# Side-chain changes in a nanobody designed against a DUF1826 protein

The target is a DUF1826 domain-containing protein from Alphaproteobacteria.

Target sequence: MRIGPDFSAVAGAPRVVEGAGETVLHRIGDNKVALAIWHRESLAGLERWLDDLPADRLPVGHFIGPAACVPARLETFCDLAGAEASSERQAFVEDVARLARTFAALSGGPLIDLRLDAVAHDSCWRFHRDHVGYRLNATYRGPGTQWLPPEHSVRALRSQRRYRGPLNEMPRFAVGLFKGVVRAGVGAIVHRSPPVAGSGRTRLFLCVNEVPEDD

Starting nanobody, numbered sequentially along the chain: QVQLVESGGGSAQPGGSLRLSCAVSGSDFEIIALGWFRQAPGKQRELVARITSIGNRKNYADSVKGRFTISRDNGWNTVYLQSNSLKPEDSAVYYCNVYALNEEKERIVEYWGQGTQVTVSS

Predicted starting complex, target first:
């Protein structure tokens, strides 16, 4: 995969765009943008359904393939988890499938790498940049991804759990579209999973990565 | 809203060529991706080729690489699929597929054509 000339970061300039419309995701095409956040209104009915599922019934899984296959794969994840068929389950599957198709259309590749995880530990608690091309994420249950204004990146990467500066959090259901190091170099946004260990809470989040291909 | 009209389908001999076209019309849209999918009887619809506006990148299914070429006009009003070295297994209904920004609804919307039949004789 090639890295284009727009990976040269402009020091001090904001590289994150946010909006209430899905169209904000297309802003990722701007060479100055490394993160686009689509703030979504509530997903009708899904919030309670997701919160009421026992942790061992949360749908999880990993799939690499065409976005068109995602509905069937998500149904399988739900069946294996024992999540009962319902209109809420159908709406969840369709939301994930829509995000997968939109990601594929924006990133262009014939395949996507989709992971749906349920996490009760601090697996990605360290501040980091992603080592991928494009990544889409959304949190369906529990706290959202924490991210940093670019001017605080060096301090956060250095101090890690001692970092006390500004820290942003993506709200529940918000969709983040990131350029990773492959596409943005040092301009990639530093972020982490929120700490959840010992809280009794299980985080459910979607992560969709661009599949690398030979150039 | 967006309207899609496919043309250029028909019959071909093995080794032959066809050029598919899809005219994209409508108002108040910005194209994100233009592409072609196909579906043979009893099979799932599959991506054949796509052009994305970000990076103006072209992507192809492995089964058509080196044989098919996707292109567009400068205005993003027409997408073409030049289908060379056709094989019987390329026989399918070919669908134009478009993702576009709908600024009025603040959404990204997917559109499909009606489909055009391609038949390659064995």
């Amino acid at each position: 995969m090639r890295i284009g000339p727009d990976f040269s970061a402009v020091a001090g300039a904001p590289r994150v765009v946010e909006g209430a419309g899905e169209t904000v995701l297309h802003r990722i095409g701007d060479n100055k943008v490394a993160l686009a956040i689509w703030h979504r209104e509530s997903l009708a009915g899904l919030e309670r359904w997701l919160d009421d599922l026992p942790a061992d019934r949360l749908p999880v899984g990993h799939f690499i393939g065409p976005a068109a296959c995602v509905p069937a794969r998500l149904e399988t994840f739900c069946d294996l988890a024992g999540a009962e068929a319902s209109s809420e389950r159908q709406a969840f599957v369709e939301d994930v499938a829509r995000l997968a198709r939109t990601f594929a259309a924006l990133s262009g590749g014939p395949l996507i790498d989709l992971r749906l995880d349920a996490v009760a530990h601090d697996s990605c608690w360290r501040f980091h940049r992603d080592h991928v091309g494009y990544r889409l994420n959304a949190t369906y249950r529990g706290p959202g991804t924490q991210w940093l204004p670019p001017e605080h990146s060096v301090r956060a990467l250095r101090s890690q759990r001692r970092y006390r500066g500004p820290l942003n959090e993506m709200p529940r259901f918000a969709v983040g579209l990131f350029k990773g190091v492959v596409r943005a170099g040092v301009g990639a946004i530093v972020h982490r999973s929120p700490p959840v260990a010992g809280s009794g809470r299980t985080r459910l989040f979607l992560c969709v990565n661009e599949v690398p291909e030979d150039d | 809203q967006v309207q899609l009209v496919e043309s250029g389908g028909g019959s071909a001999q093995p080794g032959g060529s066809l050029r598919l076209s899809c005219a994209v019309s409508g108002s108040d849209f910005e194209i994100i991706a233009l592409g072609w999918f196909r579906q043979a009887p009893g099979k799932q619809r599959e991506l054949v080729a796509r052009i994305t506006s970000i990076g103006n990148r072209k992507n192809y299914a492995d089964s058509v690489k080196g044989r098919f070429t996707i292109s567009r006009d400068n205005g993003w009003n027409t997408v073409y699929l030049q289908s060379n070295s056709l094989k019987p297994e390329d026989s399918a209904v070919y669908y134009c597929n478009v993702y576009a920004l709908n600024e009025e609804k603040e959404r990204i919307v997917e559109y499909w054509g009606q489909g055009t039949q391609v038949t390659v004789s064995s």

All structures and changes in binding described here are computed predictions, and none was measured in the laboratory.

## Trial 1: I32V and A33S

If the binder acquires I32V and A33S, the complex is predicted to be far less stable than with the starting design, which serves as the reference. In the reference, these CDR1 residues lie against target helices, I32 against H26 and L106, and A33 against A105. The variant cannot be placed reliably on the target. A smaller side chain and an added hydroxyl may disturb this packing, but the trial does not separate their effects.

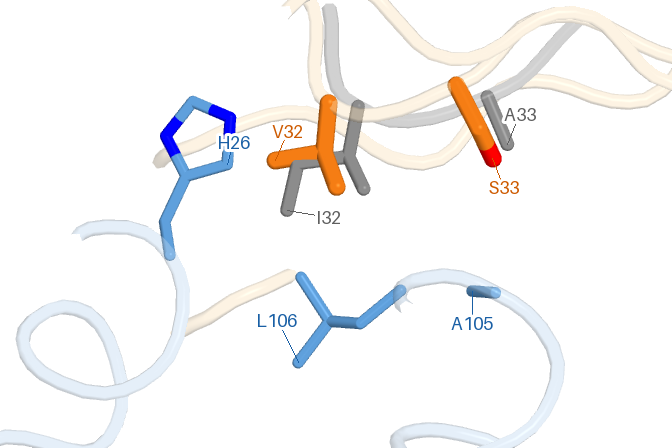
I32V and A33S beside target H26, A105 and L106, with old side chains in gray, new ones in orange and target residues in blue. The close-ups each come from a single predicted structure, whose polar contacts are dashed; the text follows the consensus of the predictions, so the two can differ.

## Trial 2: E110L

The E110L mutant is expected to bind the target far less avidly than the reference. Binder E110, in CDR3, forms a salt bridge with target R101, and with leucine in its place no dependable binding geometry emerges. Leucine cannot balance the arginine's positive charge, which suggests that this ion pair helps anchor the loop.

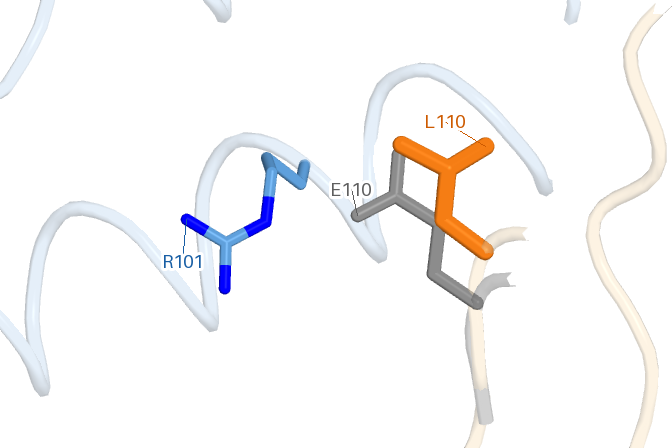
E110L beside target R101.

## Trial 3: I54V

Taken on its own, I54V appears in the predictions to disfavor binding strongly. Binder I54, in CDR2, rests against target H26 and G29, whereas the position of the valine variant on the target is uncertain. Valine keeps the branched, hydrophobic character but is a carbon shorter. Since glycine offers no side chain to meet it, the binder may need the full reach of isoleucine here.

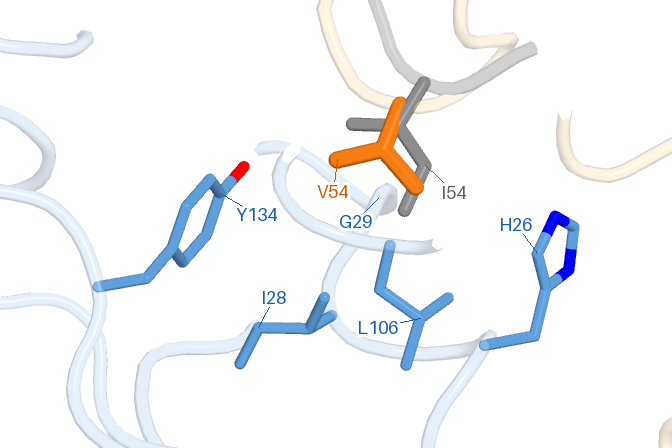
I54V with target H26, I28, G29, L106 and Y134.

## Trial 4: I32V

With I32V alone, the modelled complex is less stable than the reference. Valine still meets target H26 and L106, but elsewhere binder T52 loses contact with target G108, and the backbone of binder I108 loses its hydrogen bond to target R98. The smaller side chain may let the binder settle differently. The penalty is milder than in trial 1, implying that A33S adds to the loss there.

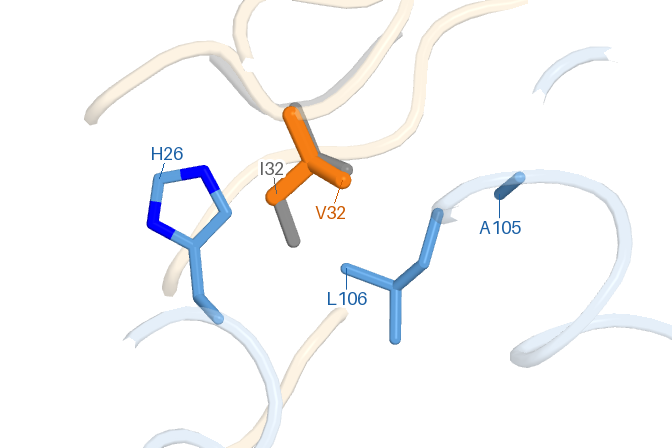
I32V with target H26, A105 and L106.

## Trial 5: A33V

The A33V mutant is predicted to bind much more weakly than the reference. The methyl group of binder A33 sits against target A105, and replacing it leaves no well-defined complex. Contact between alanines allows the backbones to approach closely, so valine, although also hydrophobic, is probably too bulky for the space.

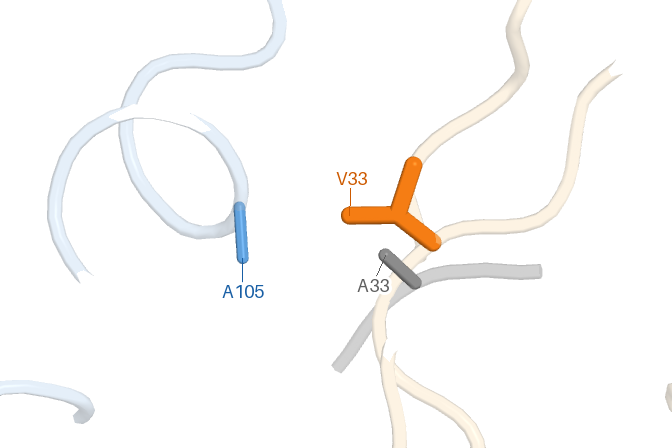
A33V opposite target A105.

## Trial 6: S53H and R107W

Taken together, S53H and R107W appear to reduce predicted binding sharply. In the reference, binder S53 in CDR2 hydrogen-bonds to target H26, while binder R107 in CDR3 lies near the similarly charged target R98. The variant has no trustworthy placement. Any relief of repulsion may be outweighed by a disrupted serine hydrogen bond or by the bulk of the new rings, and neither change can be singled out.

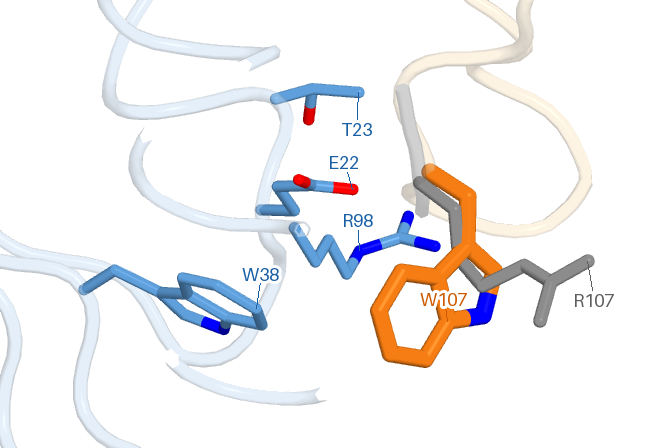
R107W with target E22, T23, W38 and R98.

## Trial 7: I32V and I54L

Assuming the binder acquires I32V and I54L, the complex is expected to be far less stable. Both original isoleucines touch target H26, with binder I32 also reaching target L106 and binder I54 reaching target G29. The new contacts cannot be assigned with confidence. Because I32V alone costs less, leucine probably contributes to the loss: it matches isoleucine in size but branches at a different carbon.

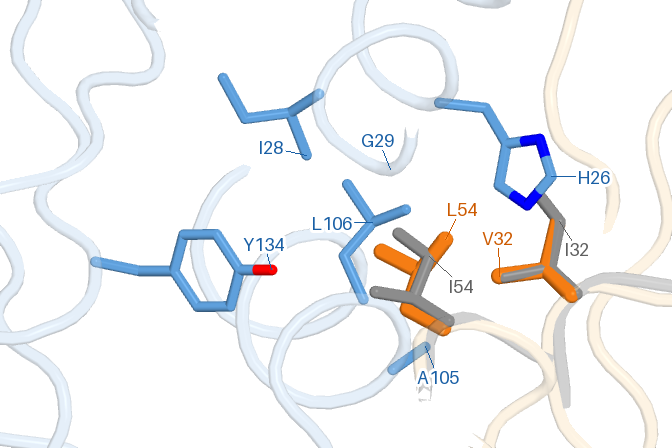
I54L and I32V with target H26, G29, A105 and L106.

## Trial 8: S53T

The S53T mutant should, by computation, bind far less avidly than the reference. Threonine retains the hydroxyl that binder S53 uses to hydrogen-bond with target H26, yet the variant finds no convincing orientation on the target. Its extra methyl group may crowd the histidine or turn the hydroxyl away. The starting design remains the reference.

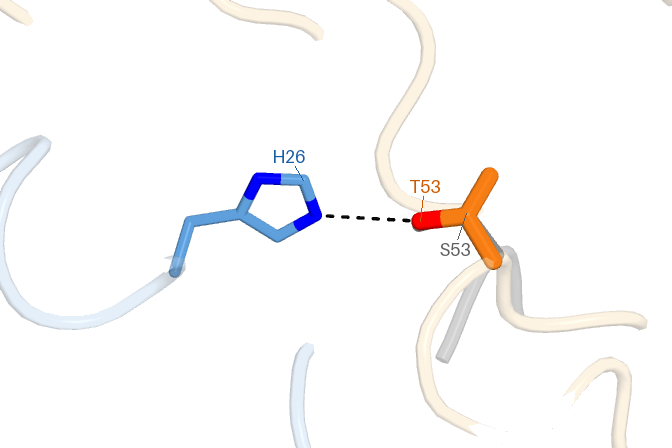
S53T next to target H26.

## Trial 9: G55E and R107A

As a pair, G55E and R107A are predicted to favor binding, and both enter the reference. Binder G55, in CDR2, has no consistent partner, whereas glutamate hydrogen-bonds to target Y134 and forms a salt bridge with target R183. Binder A107 only grazes target E22 and T23, but the positive charge near target R98 is gone. Either change could help by improving the match of charges.

Other contacts shift too. Binder I54 gains contact with target L106, binder N59 moves its hydrogen bond from target G108 to E213, and binder L101 loses touch with target H26.

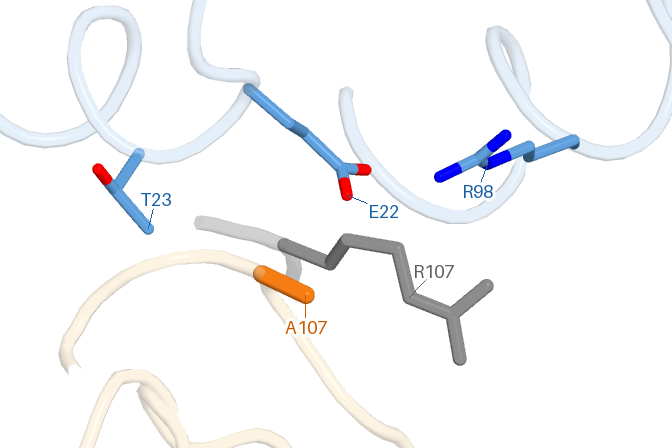
R107A with target E22, T23 and R98.

## Trial 10: L101I

Once the binder acquires L101I, the complex is predicted to be more stable, and the change is carried forward. In the reference, this CDR3 leucine touches target T23; isoleucine keeps that contact and recovers the one with target H26. The hydrogen bond from binder N59 to the backbone of target G108 also returns. Branching closer to the backbone seems to suit this helical surface.

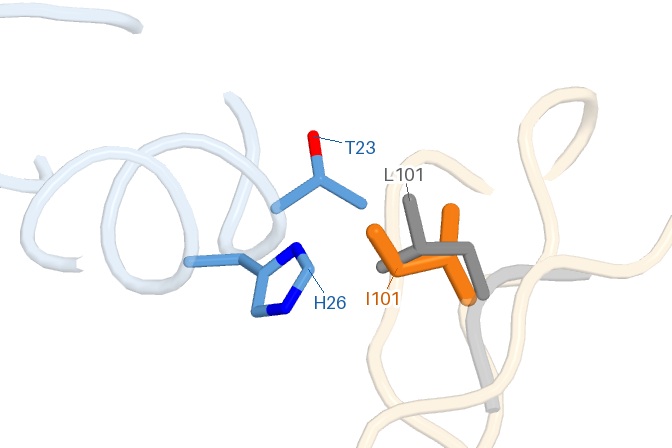
L101I against target T23 and H26.

## Trial 11: A33I and E55L

The mutant carrying A33I and E55L is expected to bind far less tightly than the reference. Its arrangement on the target is unresolved, but both changes are plausible liabilities. Isoleucine adds bulk where binder A33 meets target A105, as valine does in trial 5. Leucine can reproduce neither the hydrogen bond from binder E55 to target Y134 nor the salt bridge to target R183.

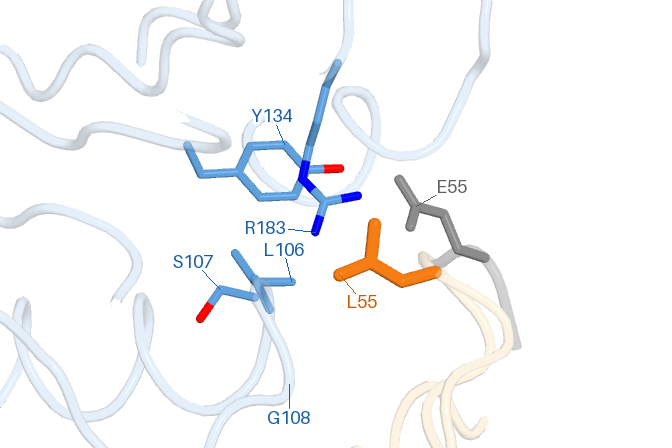
E55L with target L106, S107, G108, Y134 and R183.

## Trial 12: Y99K and I108H

In combination, Y99K and I108H are computed to disfavor binding strongly. In the reference CDR3, Y99 lies against target R101 and A105, while I108 touches target E22 and hydrogen-bonds to it through the backbone. No reliable complex is obtained for the variant. Lysine would replace an aromatic surface with a positive charge beside an arginine, and histidine would make an aliphatic position more polar, so either could be responsible.

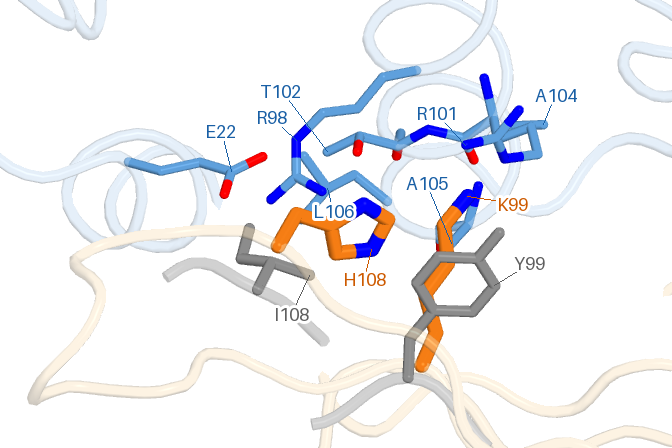
I108H and Y99K, superimposed on the reference pose, with target E22, R98, R101, T102, A105 and L106.

## Trial 13: R50N and R57Q

With R50N and R57Q in CDR2, the modelled complex is far less stable. Binder R50 hydrogen-bonds to the backbone of target A104 and touches target A105, while the shorter asparagine makes no lasting contact. Binder Q57 hydrogen-bonds to target R183, which the original arginine may repel, but gives up the salt bridges to target E210 and E213. The lost reach, the lost charge or both probably outweigh that new bond.

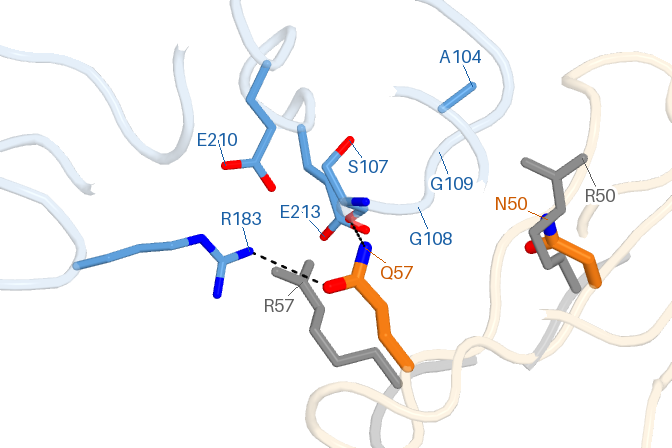
R57Q and R50N with target A104, S107, R183, E210 and E213.

## Trial 14: I54Q and E106S

The mutant with I54Q and E106S is predicted to bind much less avidly than the reference. Binder Q54 still touches target G29 but no longer H26 or L106, and it hydrogen-bonds to target Y134 while binder E55 loses its own bond to that tyrosine. In CDR3, S106 preserves the backbone-to-backbone hydrogen bond with target E22. The contacts point toward lost hydrophobic packing at position 54, although E106S is not tested separately.

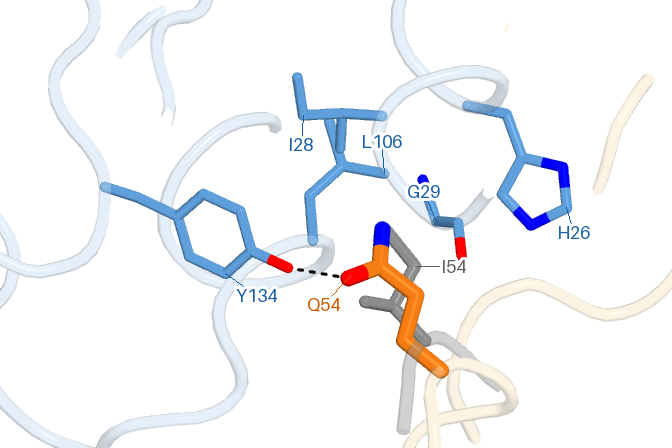
I54Q with target H26, I28, G29, L106 and Y134.

## Trial 15: I32V and Y99F

Taken together, I32V and Y99F appear in the predictions to favor binding, and both join the reference. Binder V32 keeps the contacts with target H26 and L106, and binder F99 those with target R101 and A105, so the tyrosine hydroxyl seems dispensable. Binder I108 now also reaches target L106.

I32V alone is unfavorable in trial 4, so its effect may depend on Y99F or on the changes adopted since, or Y99F may simply outweigh it. The largely unchanged contacts do not settle the question.

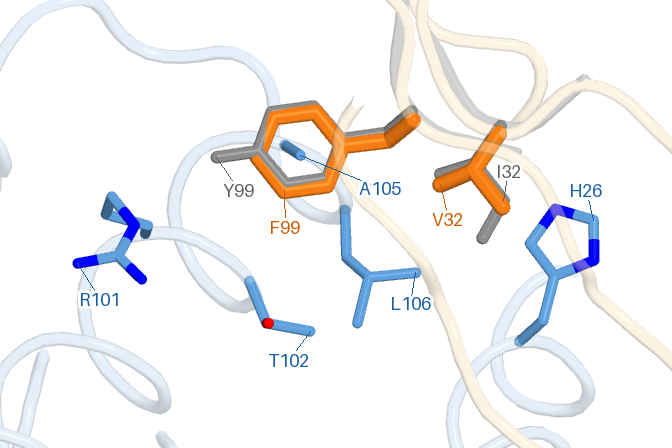
I32V and Y99F with target H26, R101, T102, A105 and L106.

## Trial 16: E55Y and I101S

If the binder acquires E55Y and I101S, the complex is expected to be much less stable. Binder Y55 merely brushes target Y134, K179 and R183, without the glutamate's hydrogen bond and salt bridge. Binder S101 loses target H26 and scarcely reaches target T23. Binder E30 picks up contacts with target H26, but these apparently cannot compensate for the combined loss of charge pairing and packing.

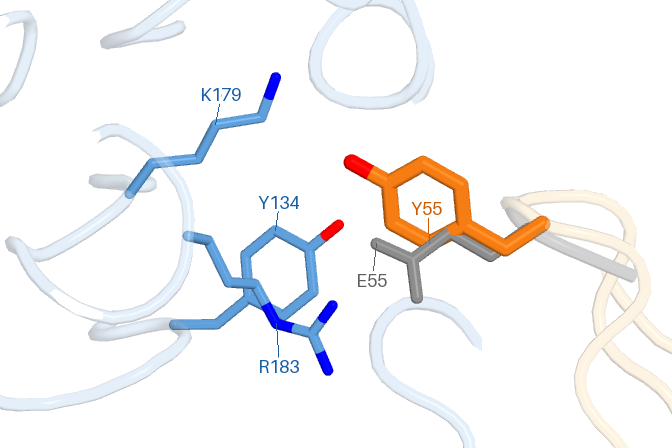
E55Y with target Y134, K179 and R183.

## Trial 17: I108D

The I108D mutant is computed to bind far more weakly than the reference. Binder I108 lies against target E22 and L106, with its backbone hydrogen-bonded to E22, whereas the aspartate variant cannot be positioned with any certainty. A carboxylate here would probably repel the target glutamate and offer the leucine little hydrophobic surface.

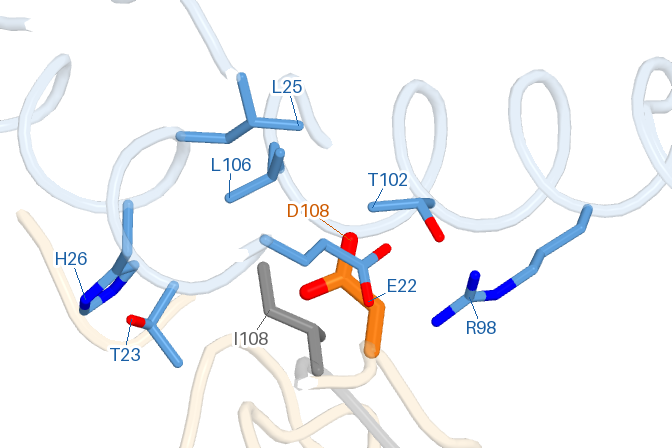
I108D, superimposed on the reference pose, with target E22, L25, H26, R98, T102 and L106.

## Trial 18: I108H

On its own, I108H is predicted to disfavor binding strongly. Histidine keeps the backbone hydrogen bond and packing with target E22, adds a side-chain hydrogen bond to it and touches target T102, but lacks the isoleucine's contact with target L106. Together with I108D, this suggests that hydrophobic fit matters more here than additional polar contacts. The reference is unchanged.

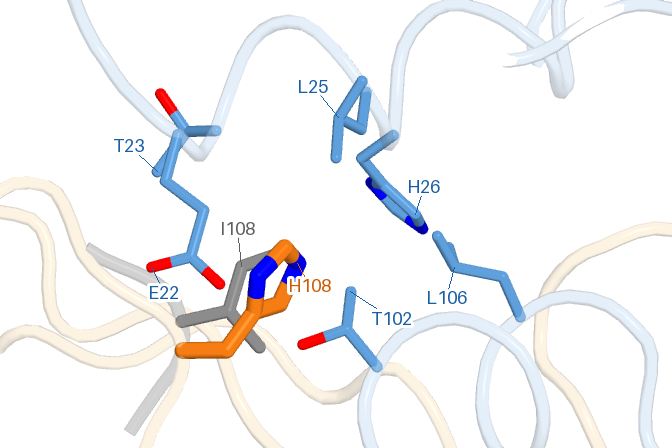
I108H with target E22, L25, H26, T102 and L106.

## The resulting design and the target's preferences

The best design is that of trial 15. It carries I32V, G55E, Y99F, L101I and R107A, and its predicted binding is far better than that of the starting nanobody.

Final sequence: QVQLVESGGGSAQPGGSLRLSCAVSGSDFEIVALGWFRQAPGKQRELVARITSIENRKNYADSVKGRFTISRDNGWNTVYLQSNSLKPEDSAVYYCNVFAINEEKEAIVEYWGQGTQVTVSS

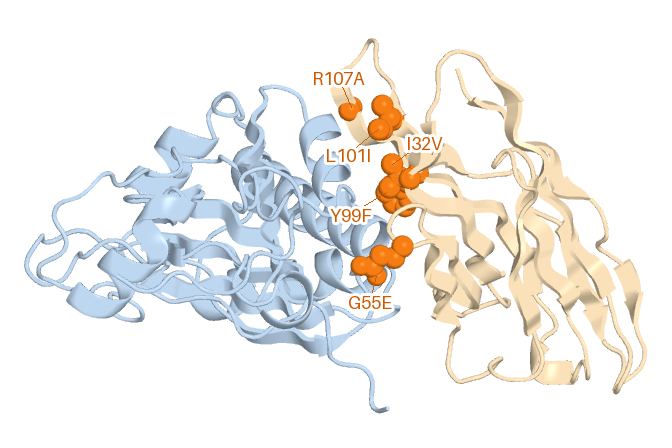
The whole final complex, with the target in pale blue, the binder in pale orange and side chains that differ from the start as orange spheres.

The predictions favor closely fitted hydrophobic side chains against the target helices bearing E22, T23, H26, A105 and L106. On the binder, this means isoleucine at 54, 101 and 108, alanine at 33 and an aromatic ring at 99. Position 32 takes isoleucine, or valine when accompanied by F99 and the other retained changes. Serine is preferred at 53, where it hydrogen-bonds to target H26.

Around this core, the predictions favor complementary charges: binder E110 opposite target R101, binder E55 opposite target R183 and Y134, and binder R57 opposite target E210, with binder R50 reaching the backbone of target A104. A small neutral residue at binder 107 avoids a like charge near target R98. The evidence for positions 50, 55, 57, 99 and 107 comes only from paired changes.

The changes to avoid, on these predictions, are added bulk at binder 33 or 53, a shorter or differently shaped side chain at 54, polar or charged residues at the hydrophobic positions, and removal of the salt bridges.